Client: The target is a glutaredoxin family protein from a bacterium.
Target sequence: MTDKPYTKLTVYSSTWCGDCRVAKKFLEEHGVDYELIEIDKDPAAAELLEAKTGKRGIPYFVLDDERWVRAYIPKQGFDREGMAELLGVEDS
Starting antibody, heavy and light variable domains: VH: EVQLQESGPGLVKPSETLSLTCTVSGFNLELASVSWVRQPPGKGLEWLGVMDPWGRANYNSVFKSRLTISKDNSKNQVSLKLSSVTAADTAVYYCARLYTGKGKFNYWGQGTLVTVSS VL: DIVLTQSPDSLAVSLGERATINCRASESLYYKKKDRLHWFQQKPGQPPKLLIYRASNRASGIPDRFSGSGSRTDFTLTISSLQAEDVAVYYCHQRLRGSYTFGGGTKVEIK

Folding the sequences together gives this model.
């Protein structure tokens, strides 16, 4: 049994996105399982991201297929502290 | 700049409900955990509970039967209600953002005194 | 709930002398390779301020005379040379398992 508040994490990313590489490294360092969607290789996923969020900004995290969370701070990059708190992981 | 500000009535009658609001700025409340902590005059800190990024509240078991913490992300507000108060509930009430990971903060409000008196 | 027990309840120390404050946890605070016990300082009329995080790391702006040590269930805060501005109440704190707790506090005064 896990005590985390979600069961599934999906990461909207692209193969060329620097902030997305930082986000994936963060998740892997903390042992967080996730499903990866590369929007540069999946036009339907890019359209869904835009429909849900109003734009194609990445990285974006989707929890339990329901909660769409912007995983970056504009002009600053990956929101490490916000994601650590949301996902219940402690940054070392 | 991160800020937390407590507000609410400074005087509450015995048996009534103490109600406070913490208004936050400088961070995204949707992604944050915010705690309520109180301190009776001349006594130590008592953690009351926390509102997490998932809308879940975890309460100190001593207060759980009388305590409700809720939030409204659109208003950047976290609320505290403590029912059936007595003189023992007279304290300074703080809201605070307490991290566990990096030790980067401790952002505390200035606190608000609530006196329970006839 | 993890209970934190501090000793002593109060402590009077001469200026320039060492002050030692103990905190004992009812269960181990070791989690993900770190002892997750924190220390706060509270001066009169002010909210608490973080001194030490994860047992031994000084927070930003905290003087070298403050140090933390210990592991698992037994922790110590040391002020190596007490200054007048160190008169305060000191609290240990933890937040494992979603239940946050504070120790009862230790009041430090000038002898």
């Amino acid at each position: 049994m896990t005590d985390k508040p979600y069961t599934k994490l999906t990461v909207y990313s692209s193969t060329w996105c620097g902030d997305c590489r930082v986000a994936k490294k963060f998740l892997e360092e903390h042992g967080v399982d996730y499903e990866l969607i590369e929007i540069d290789k999946d036009p339907a996923a890019a359209e869904l991201l835009e429909a849900k969020t109003g734009k194609r900004g990445i990285p974006y995290f989707v929890l339990d297929d329901e909660r769409w969370v912007r995983a970056y701070i504009p002009k600053q990059g990956f929101d490490r502290e916000g994601m650590a708190e949301l996902l219940g992981v402690e940054d070392s | 700049e991160v800020q937390l500000q407590e507000s609410g009535p400074g005087l509450v009658k015995p048996s009534e409900t103490l109600s406070l609001t913490c208004t936050v700025s400088g961070f995204n409340l949707e992604l944050a955990s915010v705690s309520w902590v109180r301190q009776p005059p001349g006594k130590g800190l008592e953690w009351l509970g926390v509102m997490d990024p998932w809308g879940r509240a975890n309460y100190n078991s001593v207060f759980k039967s009388r305590l409700t913490i809720s939030k409204d992300n659109s208003k950047n507000q976290v609320s505290l209600k403590l029912s059936s108060v007595t003189a023992a509930d007279t304290a300074v009430y703080y809201c605070a953002r307490l991290y566990t990971g990096k030790g980067k903060f401790n952002y505390w409000g200035q606190g608000t005194l609530v006196t329970v008196s006839s | 709930d993890i209970v934190l027990t501090q000793s002593p309840d109060s402590l009077a120390v001469s200026l320039g002398e060492r002050a030692t404050i103990n905190c004992r946890a009812s269960e181990s605070l070791y989690y993900k390779k770190k002892d997750r016990l924190h220390w706060f300082q509270q001066k009169p009329g002010q909210p608490p301020k973080l001194l030490i995080y994860r047992a031994s790391n000084r927070a930003s702006g905290i003087p070298d005379r403050f140090s933390g040590s210990g592991s698992r269930t037994d922790f110590t805060l040391t002020i190596s040379s007490l200054q007048a501005e160190d008169v305060a109440v000191y609290y240990c704190h933890q937040r494992l398992r979603g239940s946050y707790t504070f120790g009862g506090g230790t009041k430090v005064e000038i002898k």

Consultant: Every structure and every binding verdict here is computed; none has been measured.

Client: The first round puts the edit L31G in the first heavy-chain loop, CDR-H1. Would the L31G variant bind the target less well than the parent?

Consultant: Yes, less well, by prediction. In the parent, heavy Leu31 rests against the target's Val69, Gly82, Met83 and Leu86. The model can't place the glycine variant reliably, so its new contacts can't be read. Glycine has no side chain to cover that largely nonpolar patch, which probably hurts. The parent stays as it was.

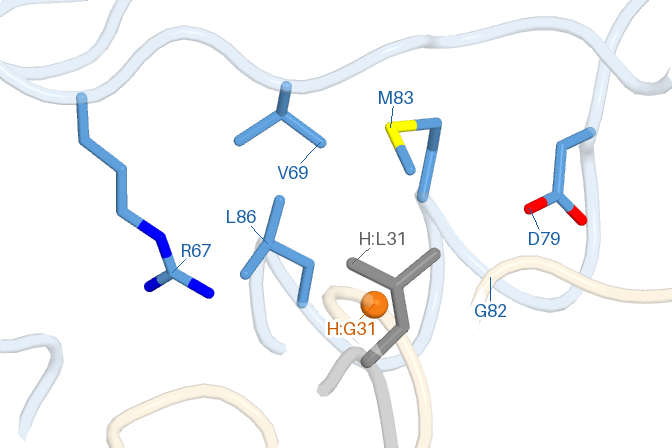
Heavy L31G, with the old side chain in gray, the new one in orange and target residues Arg67, Val69, Asp79, Gly82, Met83 and Leu86 in blue. The close-ups each come from a single predicted structure, whose polar contacts are dashed; the description keeps to bonds found in a majority of the models.

Client: Next door in CDR-H1, the edit is A32E. Would it bind the target weaker than the parent, or stronger?

Consultant: Much weaker, most likely. Heavy Ala32 makes only slight contact with the target's Glu85, and the model finds no dependable placement for the glutamate version. Glutamate is larger than alanine and brings a negative charge close to another one; either could be the trouble. The parent is unchanged.

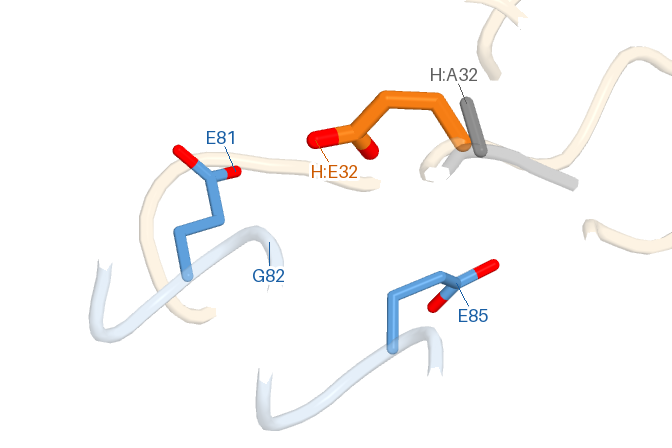
Heavy A32E beside target residues Glu81, Gly82 and Glu85.

Client: Now CDR-H2, with P53D. How does that variant stack up against the parent on binding?

Consultant: Far behind it, by prediction. Heavy Pro53 gives a backbone hydrogen bond to the target's Arg67 and lies against Glu85 and Leu86. With aspartate there, the binding pose becomes too uncertain to interpret. A likely reason is that aspartate puts a negative charge near Glu85, where proline had none. The edit is dropped.

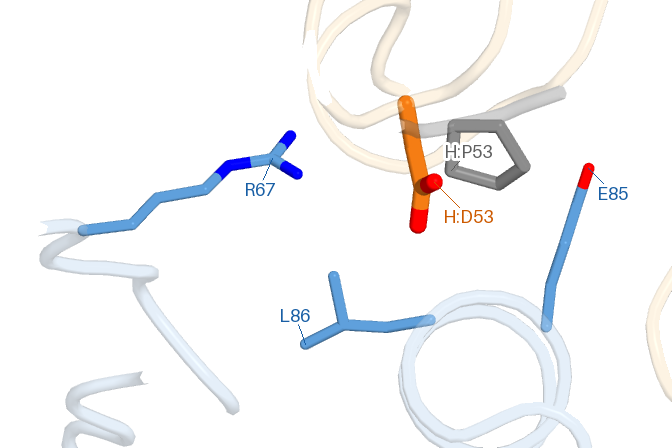
Heavy P53D, shown with target residues Arg67, Glu85 and Leu86.

Client: The next round returns to CDR-H1 with a pair, L31Y/A32V. Would the double variant bind less well than the parent?

Consultant: Yes, far less well, the model predicts. Heavy Leu31 has its nonpolar contacts with the target to lose, while Ala32 has little beyond a light touch on Glu85. Neither replacement can be located with confidence. Both new side chains are bulkier, which may not suit the space, but the round can't say which edit does the harm. The parent carries on.

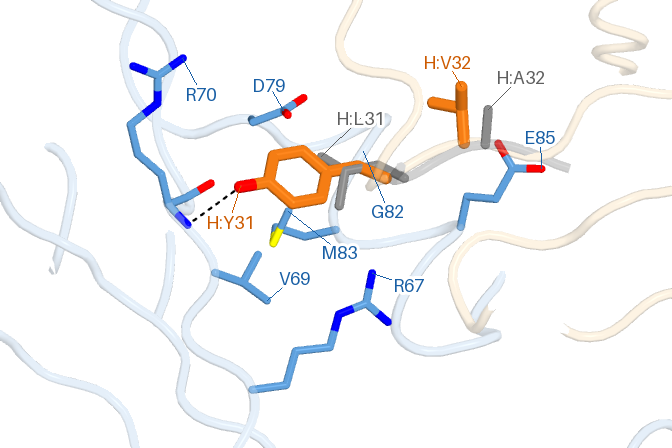
Heavy L31Y/A32V near target residues Arg67, Val69, Arg70, Asp79, Gly82, Met83 and Glu85.

Client: This time one edit falls on each chain: heavy A32V and light R36A, the latter in CDR-L1. Weaker than the parent, or stronger?

Consultant: Weaker, most likely. Heavy Val32 now rests against the target's Glu85. Light Arg36 had a salt bridge with Glu90, and alanine keeps no lasting contact. Heavy Arg97 picks up a salt bridge with Glu81, evidently without making up the difference. Losing the positive charge facing Glu90 is a plausible cost, though the two edits aren't separated. Neither is kept.

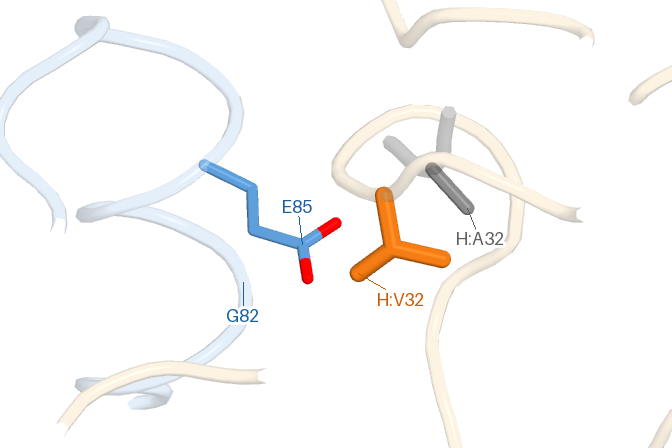
Heavy A32V beside target residues Gly82 and Glu85.

Client: E30L/P53V changes heavy CDR-H1 and CDR-H2 together. How does it stack up against the parent?

Consultant: Behind it, by prediction. Heavy Glu30 holds the target's Arg67 through a salt bridge and a backbone hydrogen bond; Pro53 adds another backbone hydrogen bond to Arg67 and touches Glu85 and Leu86. The variant's pose is too unsure to show what survives. Leucine can't replace glutamate's charge, a probable part of the loss, but the blame can't be divided. The parent stands.

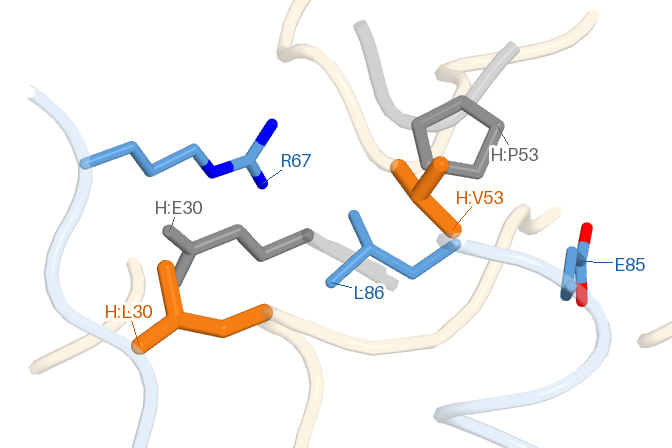
Heavy E30L/P53V, shown with target residues Arg67, Glu85 and Leu86.

Client: A light-chain edit alone, K34R in CDR-L1. Would it bind less well than the parent?

Consultant: No, about as well, as far as the model can tell. Light Lys34 only grazes the target's Ser92, and so does arginine. Elsewhere, light Arg54 gains a hydrogen bond to the backbone of Asp91, and heavy Lys102 no longer sits near the like-charged Arg80. Swapping one positive side chain for another at the edge probably changes little. With no clear gain, the parent is retained.

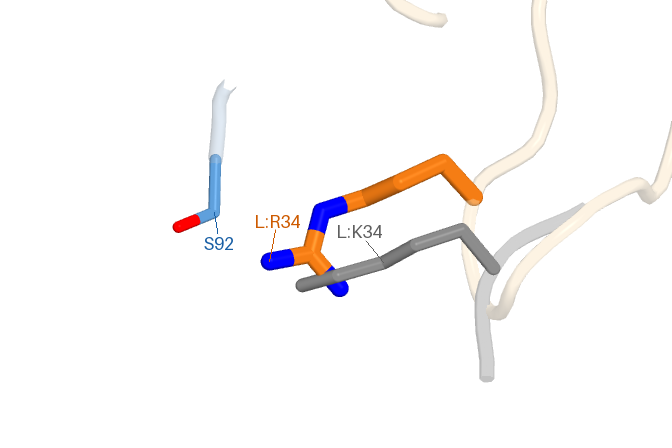
Light K34R beside target residue Ser92.

Client: Back to the heavy chain with L31I/W54R, in CDR-H1 and CDR-H2. Weaker or stronger than the parent?

Consultant: Much weaker, most likely. Heavy Trp54 lies against the target's Pro5, Tyr6, Leu63 and Leu86, and its side chain hydrogen-bonds to the backbone of Leu86. Leu31 covers the neighboring nonpolar patch. No trustworthy pose emerges for the variant. Exchanging a broad aromatic for a charged arginine looks costly, though L31I may contribute. Both edits are set aside.

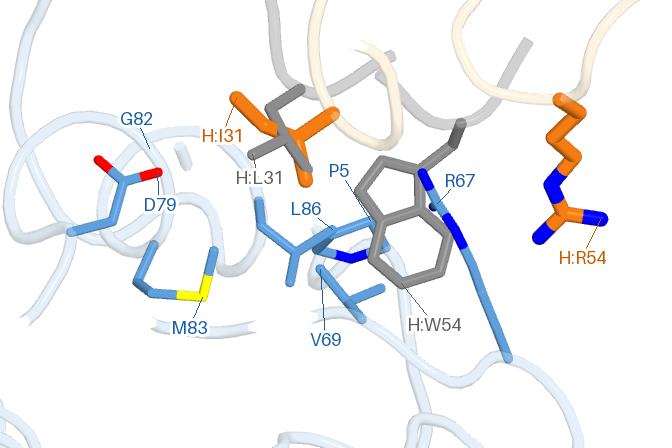
Heavy L31I/W54R near target residues Pro5, Arg67, Val69, Asp79, Gly82, Met83 and Leu86.

Client: CDR-H3 comes next, with G101S/K102S. How does this variant stack up against the parent?

Consultant: Far ahead of it, by prediction. Heavy Gly101 had only brushed the target's Glu90 and Asp91; Ser101 hydrogen-bonds to Glu85. Lys102 had lain against Asp91 but close to the like-charged Arg80, and Ser102 touches Asp91 only lightly. Thr100 gains backbone and side-chain hydrogen bonds to Glu85, and light Tyr31 settles on Met1. Heavy Arg56 lets go of Pro5, and light Arg36 packs less on Glu90. New polar contacts and relief from like charge may both help, but the edits aren't tested apart. Both carry forward in the new parent.

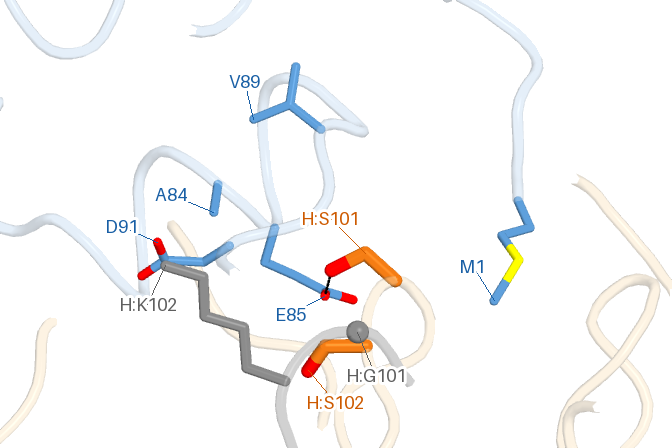
Heavy G101S/K102S, with the old binder laid onto the new pose, near target residues Met1, Ala84, Glu85, Val89 and Asp91.

Client: From that parent, the next edit pair is R97Y/S101N, also in CDR-H3. Would it bind less well?

Consultant: Yes, less well, by prediction. In this parent, heavy Arg97 merely skims the target's Glu81 and Gly82, and Tyr97 does much the same while also reaching Glu85. Asn101 keeps the hydrogen bond to Glu85, adds one to the backbone of Ala84, and packs on Met1, Gly88 and Val89. Pro53 loses its packing on Glu85. The richer contacts at 101 don't explain the decline, and neither edit is isolated. The parent remains.

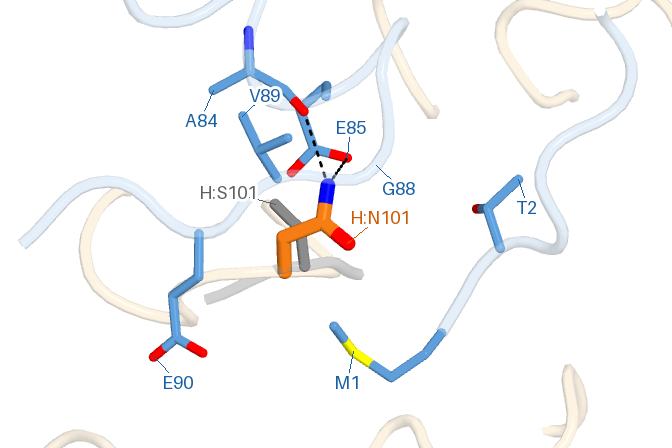
Heavy S101N near target residues Met1, Thr2, Ala84, Glu85, Gly88, Val89 and Glu90.

Client: P53L/Y99K joins a CDR-H2 edit to one in CDR-H3. Weaker than the parent, or stronger?

Consultant: Much weaker, most likely. Heavy Leu53 keeps proline's contacts with the target's Arg67, Glu85 and Leu86. Tyr99, however, had packed on Glu81 and hydrogen-bonded to it; Lys99 only grazes Glu85. Ser33 also loses its hydrogen bond to Glu85, and Trp54 gives up Tyr6 and the backbone of Leu86 while moving onto Arg67. Losing tyrosine's aromatic contact may matter, but the pair can't be untangled. Neither edit is adopted.

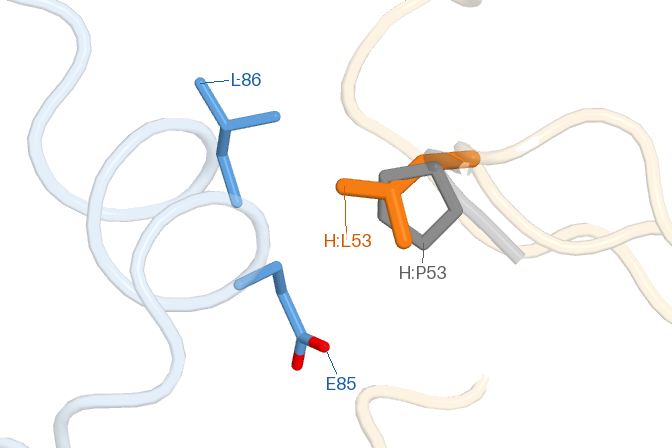
Heavy P53L beside target residues Glu85 and Leu86.

Client: One CDR-H3 edit now: T100L. How does it stack up against the parent?

Consultant: Ahead of it, by prediction. Heavy Leu100 keeps the backbone hydrogen bond to the target's Glu85 but loses the one threonine's side chain made. On contacts alone that looks like a loss, so they don't explain the gain. T100L joins G101S/K102S in the new parent.

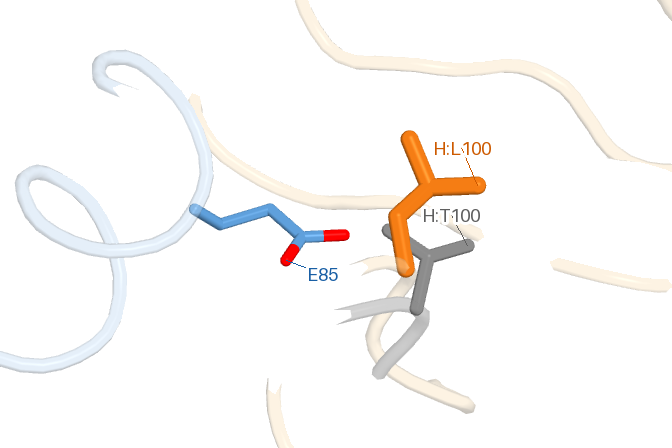
Heavy T100L beside target residue Glu85.

Client: The next round revisits CDR-H1 with E30L/L31V. Would it bind less well than this parent?

Consultant: Yes, far less well, the model predicts. Heavy Leu30 keeps the backbone hydrogen bond to the target's Arg67 but not the salt bridge. Val31 touches Gly82 and Met83, where Leu31 had covered Val69, Ala71, Asp79, Gly82 and Leu86. The whole pose shifts, and Asn28 loses its hydrogen bonds to Asp79 and the backbone of Tyr72. Lost charge pairing and a smaller nonpolar side chain are both plausible causes, not separable here. The parent holds.

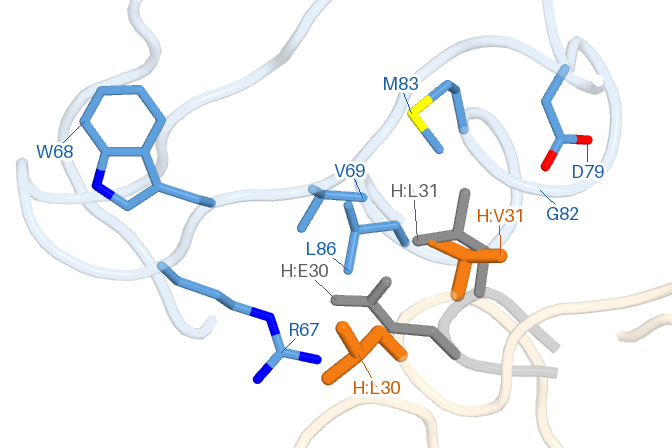
Heavy E30L/L31V near target residues Arg67, Trp68, Val69, Asp79, Gly82, Met83 and Leu86.

Client: Heavy Y99S in CDR-H3 is paired with light K34Y in CDR-L1. Weaker or stronger?

Consultant: Probably neither; the prediction is roughly equal. Heavy Tyr99 had hydrogen-bonded to the target's Glu81 and packed on Glu81 and Glu85, whereas Ser99 barely reaches Glu85. Light Tyr34 gains packing on Glu90, and heavy Leu100 reaches Met1. Asn28's hydrogen bonds disappear here too. The new aromatic contact may offset the lost one, but the pair hides each edit's share. The parent is kept.

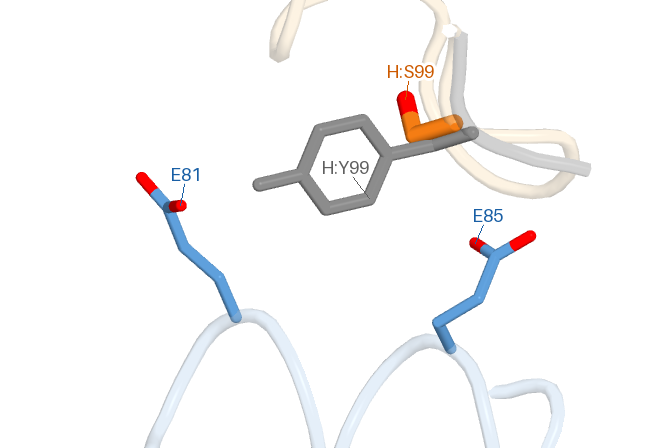
Heavy Y99S beside target residues Glu81 and Glu85.

Client: E30I is tried alone in heavy CDR-H1. How does it stack up against the parent?

Consultant: Far behind it, by prediction. Heavy Glu30's salt bridge and backbone hydrogen bond to the target's Arg67 give way to packing on Arg67 and Val69. Asn28 and Tyr99 also lose hydrogen bonds. Isoleucine can't pair with arginine's positive charge, the likeliest reason for the drop. The edit goes no further.

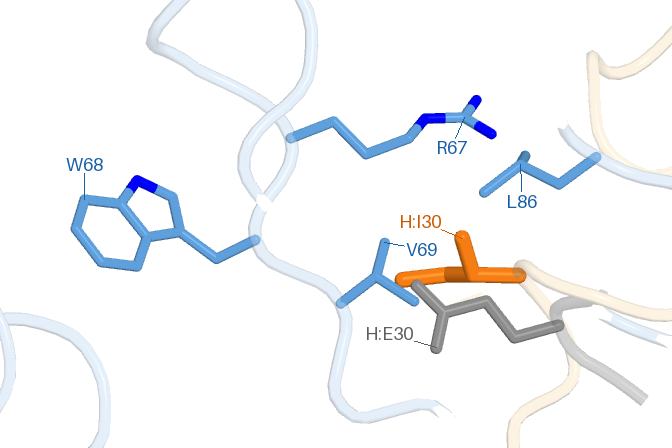
Heavy E30I near target residues Arg67, Trp68, Val69 and Leu86.

Client: At the neighboring alanine in CDR-H1, the edit is A32Y. Would it bind less well than the parent?

Consultant: Yes, far less well, by prediction. Heavy Tyr32 gains a hydrogen bond to the target's Asp79 and packs on Glu81 and Gly82. Yet the pose shifts: Glu30 loses its salt bridge with Arg67, and Asn28 loses its hydrogen bonds. Tyrosine's bulk may be pushing better contacts aside. The parent stays.

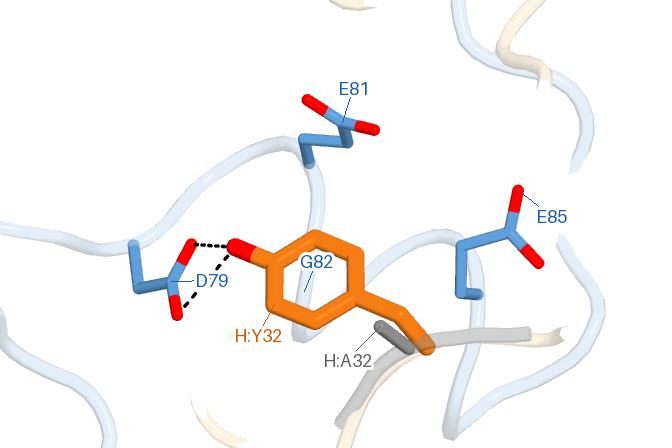
Heavy A32Y near target residues Asp79, Glu81, Gly82 and Glu85.

Client: Y99E changes heavy CDR-H3 alone. Weaker or stronger than the parent?

Consultant: Much weaker, most likely. Heavy Tyr99's contacts with the target's Glu81 and Glu85 vanish, and Glu99 finds no stable partner. Like charges repel, so a glutamate facing those two is probably unwelcome. The edit is left out.

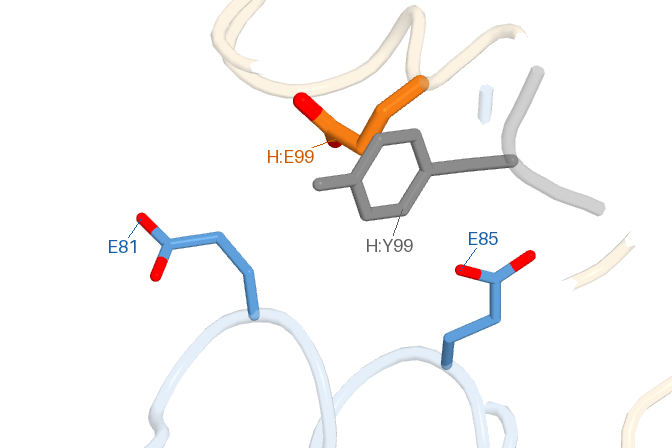
Heavy Y99E beside target residues Glu81 and Glu85.

Client: Heavy E30L now comes with light R36K, spanning both CDR1 loops. How does it stack up against the parent?

Consultant: Far behind it, by prediction. Light Lys36 keeps the salt bridge with the target's Glu90. Heavy Leu30 only skims Arg67, Trp68 and Leu86, losing both of glutamate's bonds to Arg67. The missing charge at heavy 30 is the likelier cause, though the edits came together. Neither is taken up.

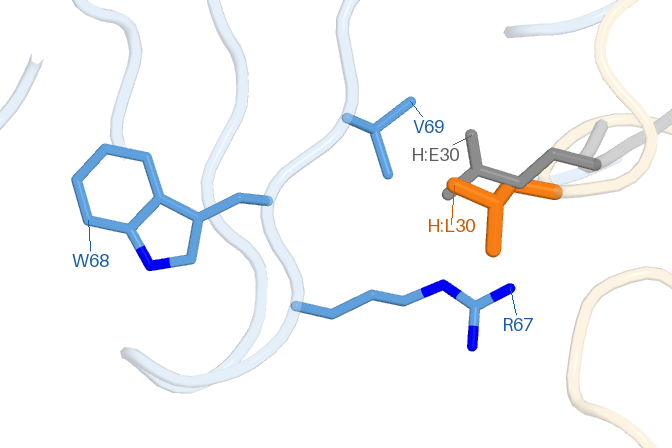
Heavy E30L near target residues Arg67, Trp68 and Val69.

Client: Which design stands as the overall best, then?

Consultant: The parent carrying heavy G101S, K102S and T100L, predicted to bind far better than the starting antibody.
Final antibody, heavy and light variable domains: VH: EVQLQESGPGLVKPSETLSLTCTVSGFNLELASVSWVRQPPGKGLEWLGVMDPWGRANYNSVFKSRLTISKDNSKNQVSLKLSSVTAADTAVYYCARLYLSSGKFNYWGQGTLVTVSS VL: DIVLTQSPDSLAVSLGERATINCRASESLYYKKKDRLHWFQQKPGQPPKLLIYRASNRASGIPDRFSGSGSRTDFTLTISSLQAEDVAVYYCHQRLRGSYTFGGGTKVEIK

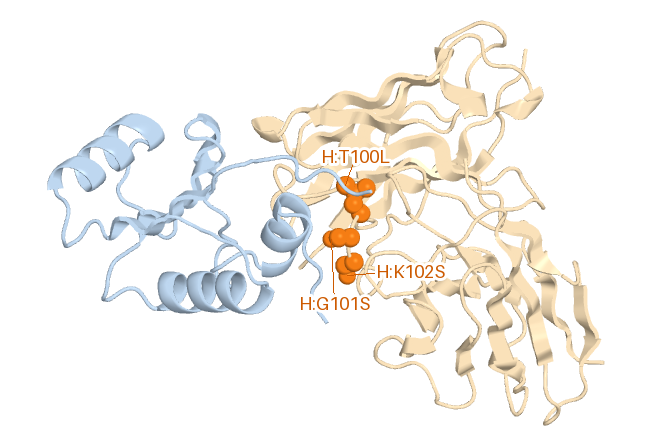
The whole final complex, with the target in pale blue, the binder in pale orange and the side chains that differ from the start as orange spheres.

Client: So what does this target want from a binder?

Consultant: The predictions favor a heavy chain that matches both charge and shape. At heavy 30, keep glutamate to pair with the target's Arg67: isoleucine alone is far worse, and leucine falls behind in every combination. At 31, keep leucine against the nonpolar patch around Val69 and Leu86; glycine loses ground, as do the pairs containing tyrosine, isoleucine or valine. At 32, stay small: glutamate and tyrosine each fail badly alone, and both pairs with valine fall short.

In CDR-H2, proline at 53 and tryptophan at 54 look worth keeping. Aspartate at 53 is clearly disfavored; the evidence against other replacements at either position comes from pairs.

In CDR-H3, avoid a negative charge at 99, facing Glu81 and Glu85. Tyrosine suits that spot, though serine holds level alongside light K34Y. Leucine is favored at 100, for reasons the contacts don't show. Serines at 101 and 102 are favored as a pair, with a hydrogen bond to Glu85 and no lysine near Arg80.

On the light chain, a positive charge at 36 suits Glu90, though that rests on paired edits. Position 34 looks tolerant. And more contacts don't guarantee a better prediction: A32Y and S101N both gain some in variants that rank lower.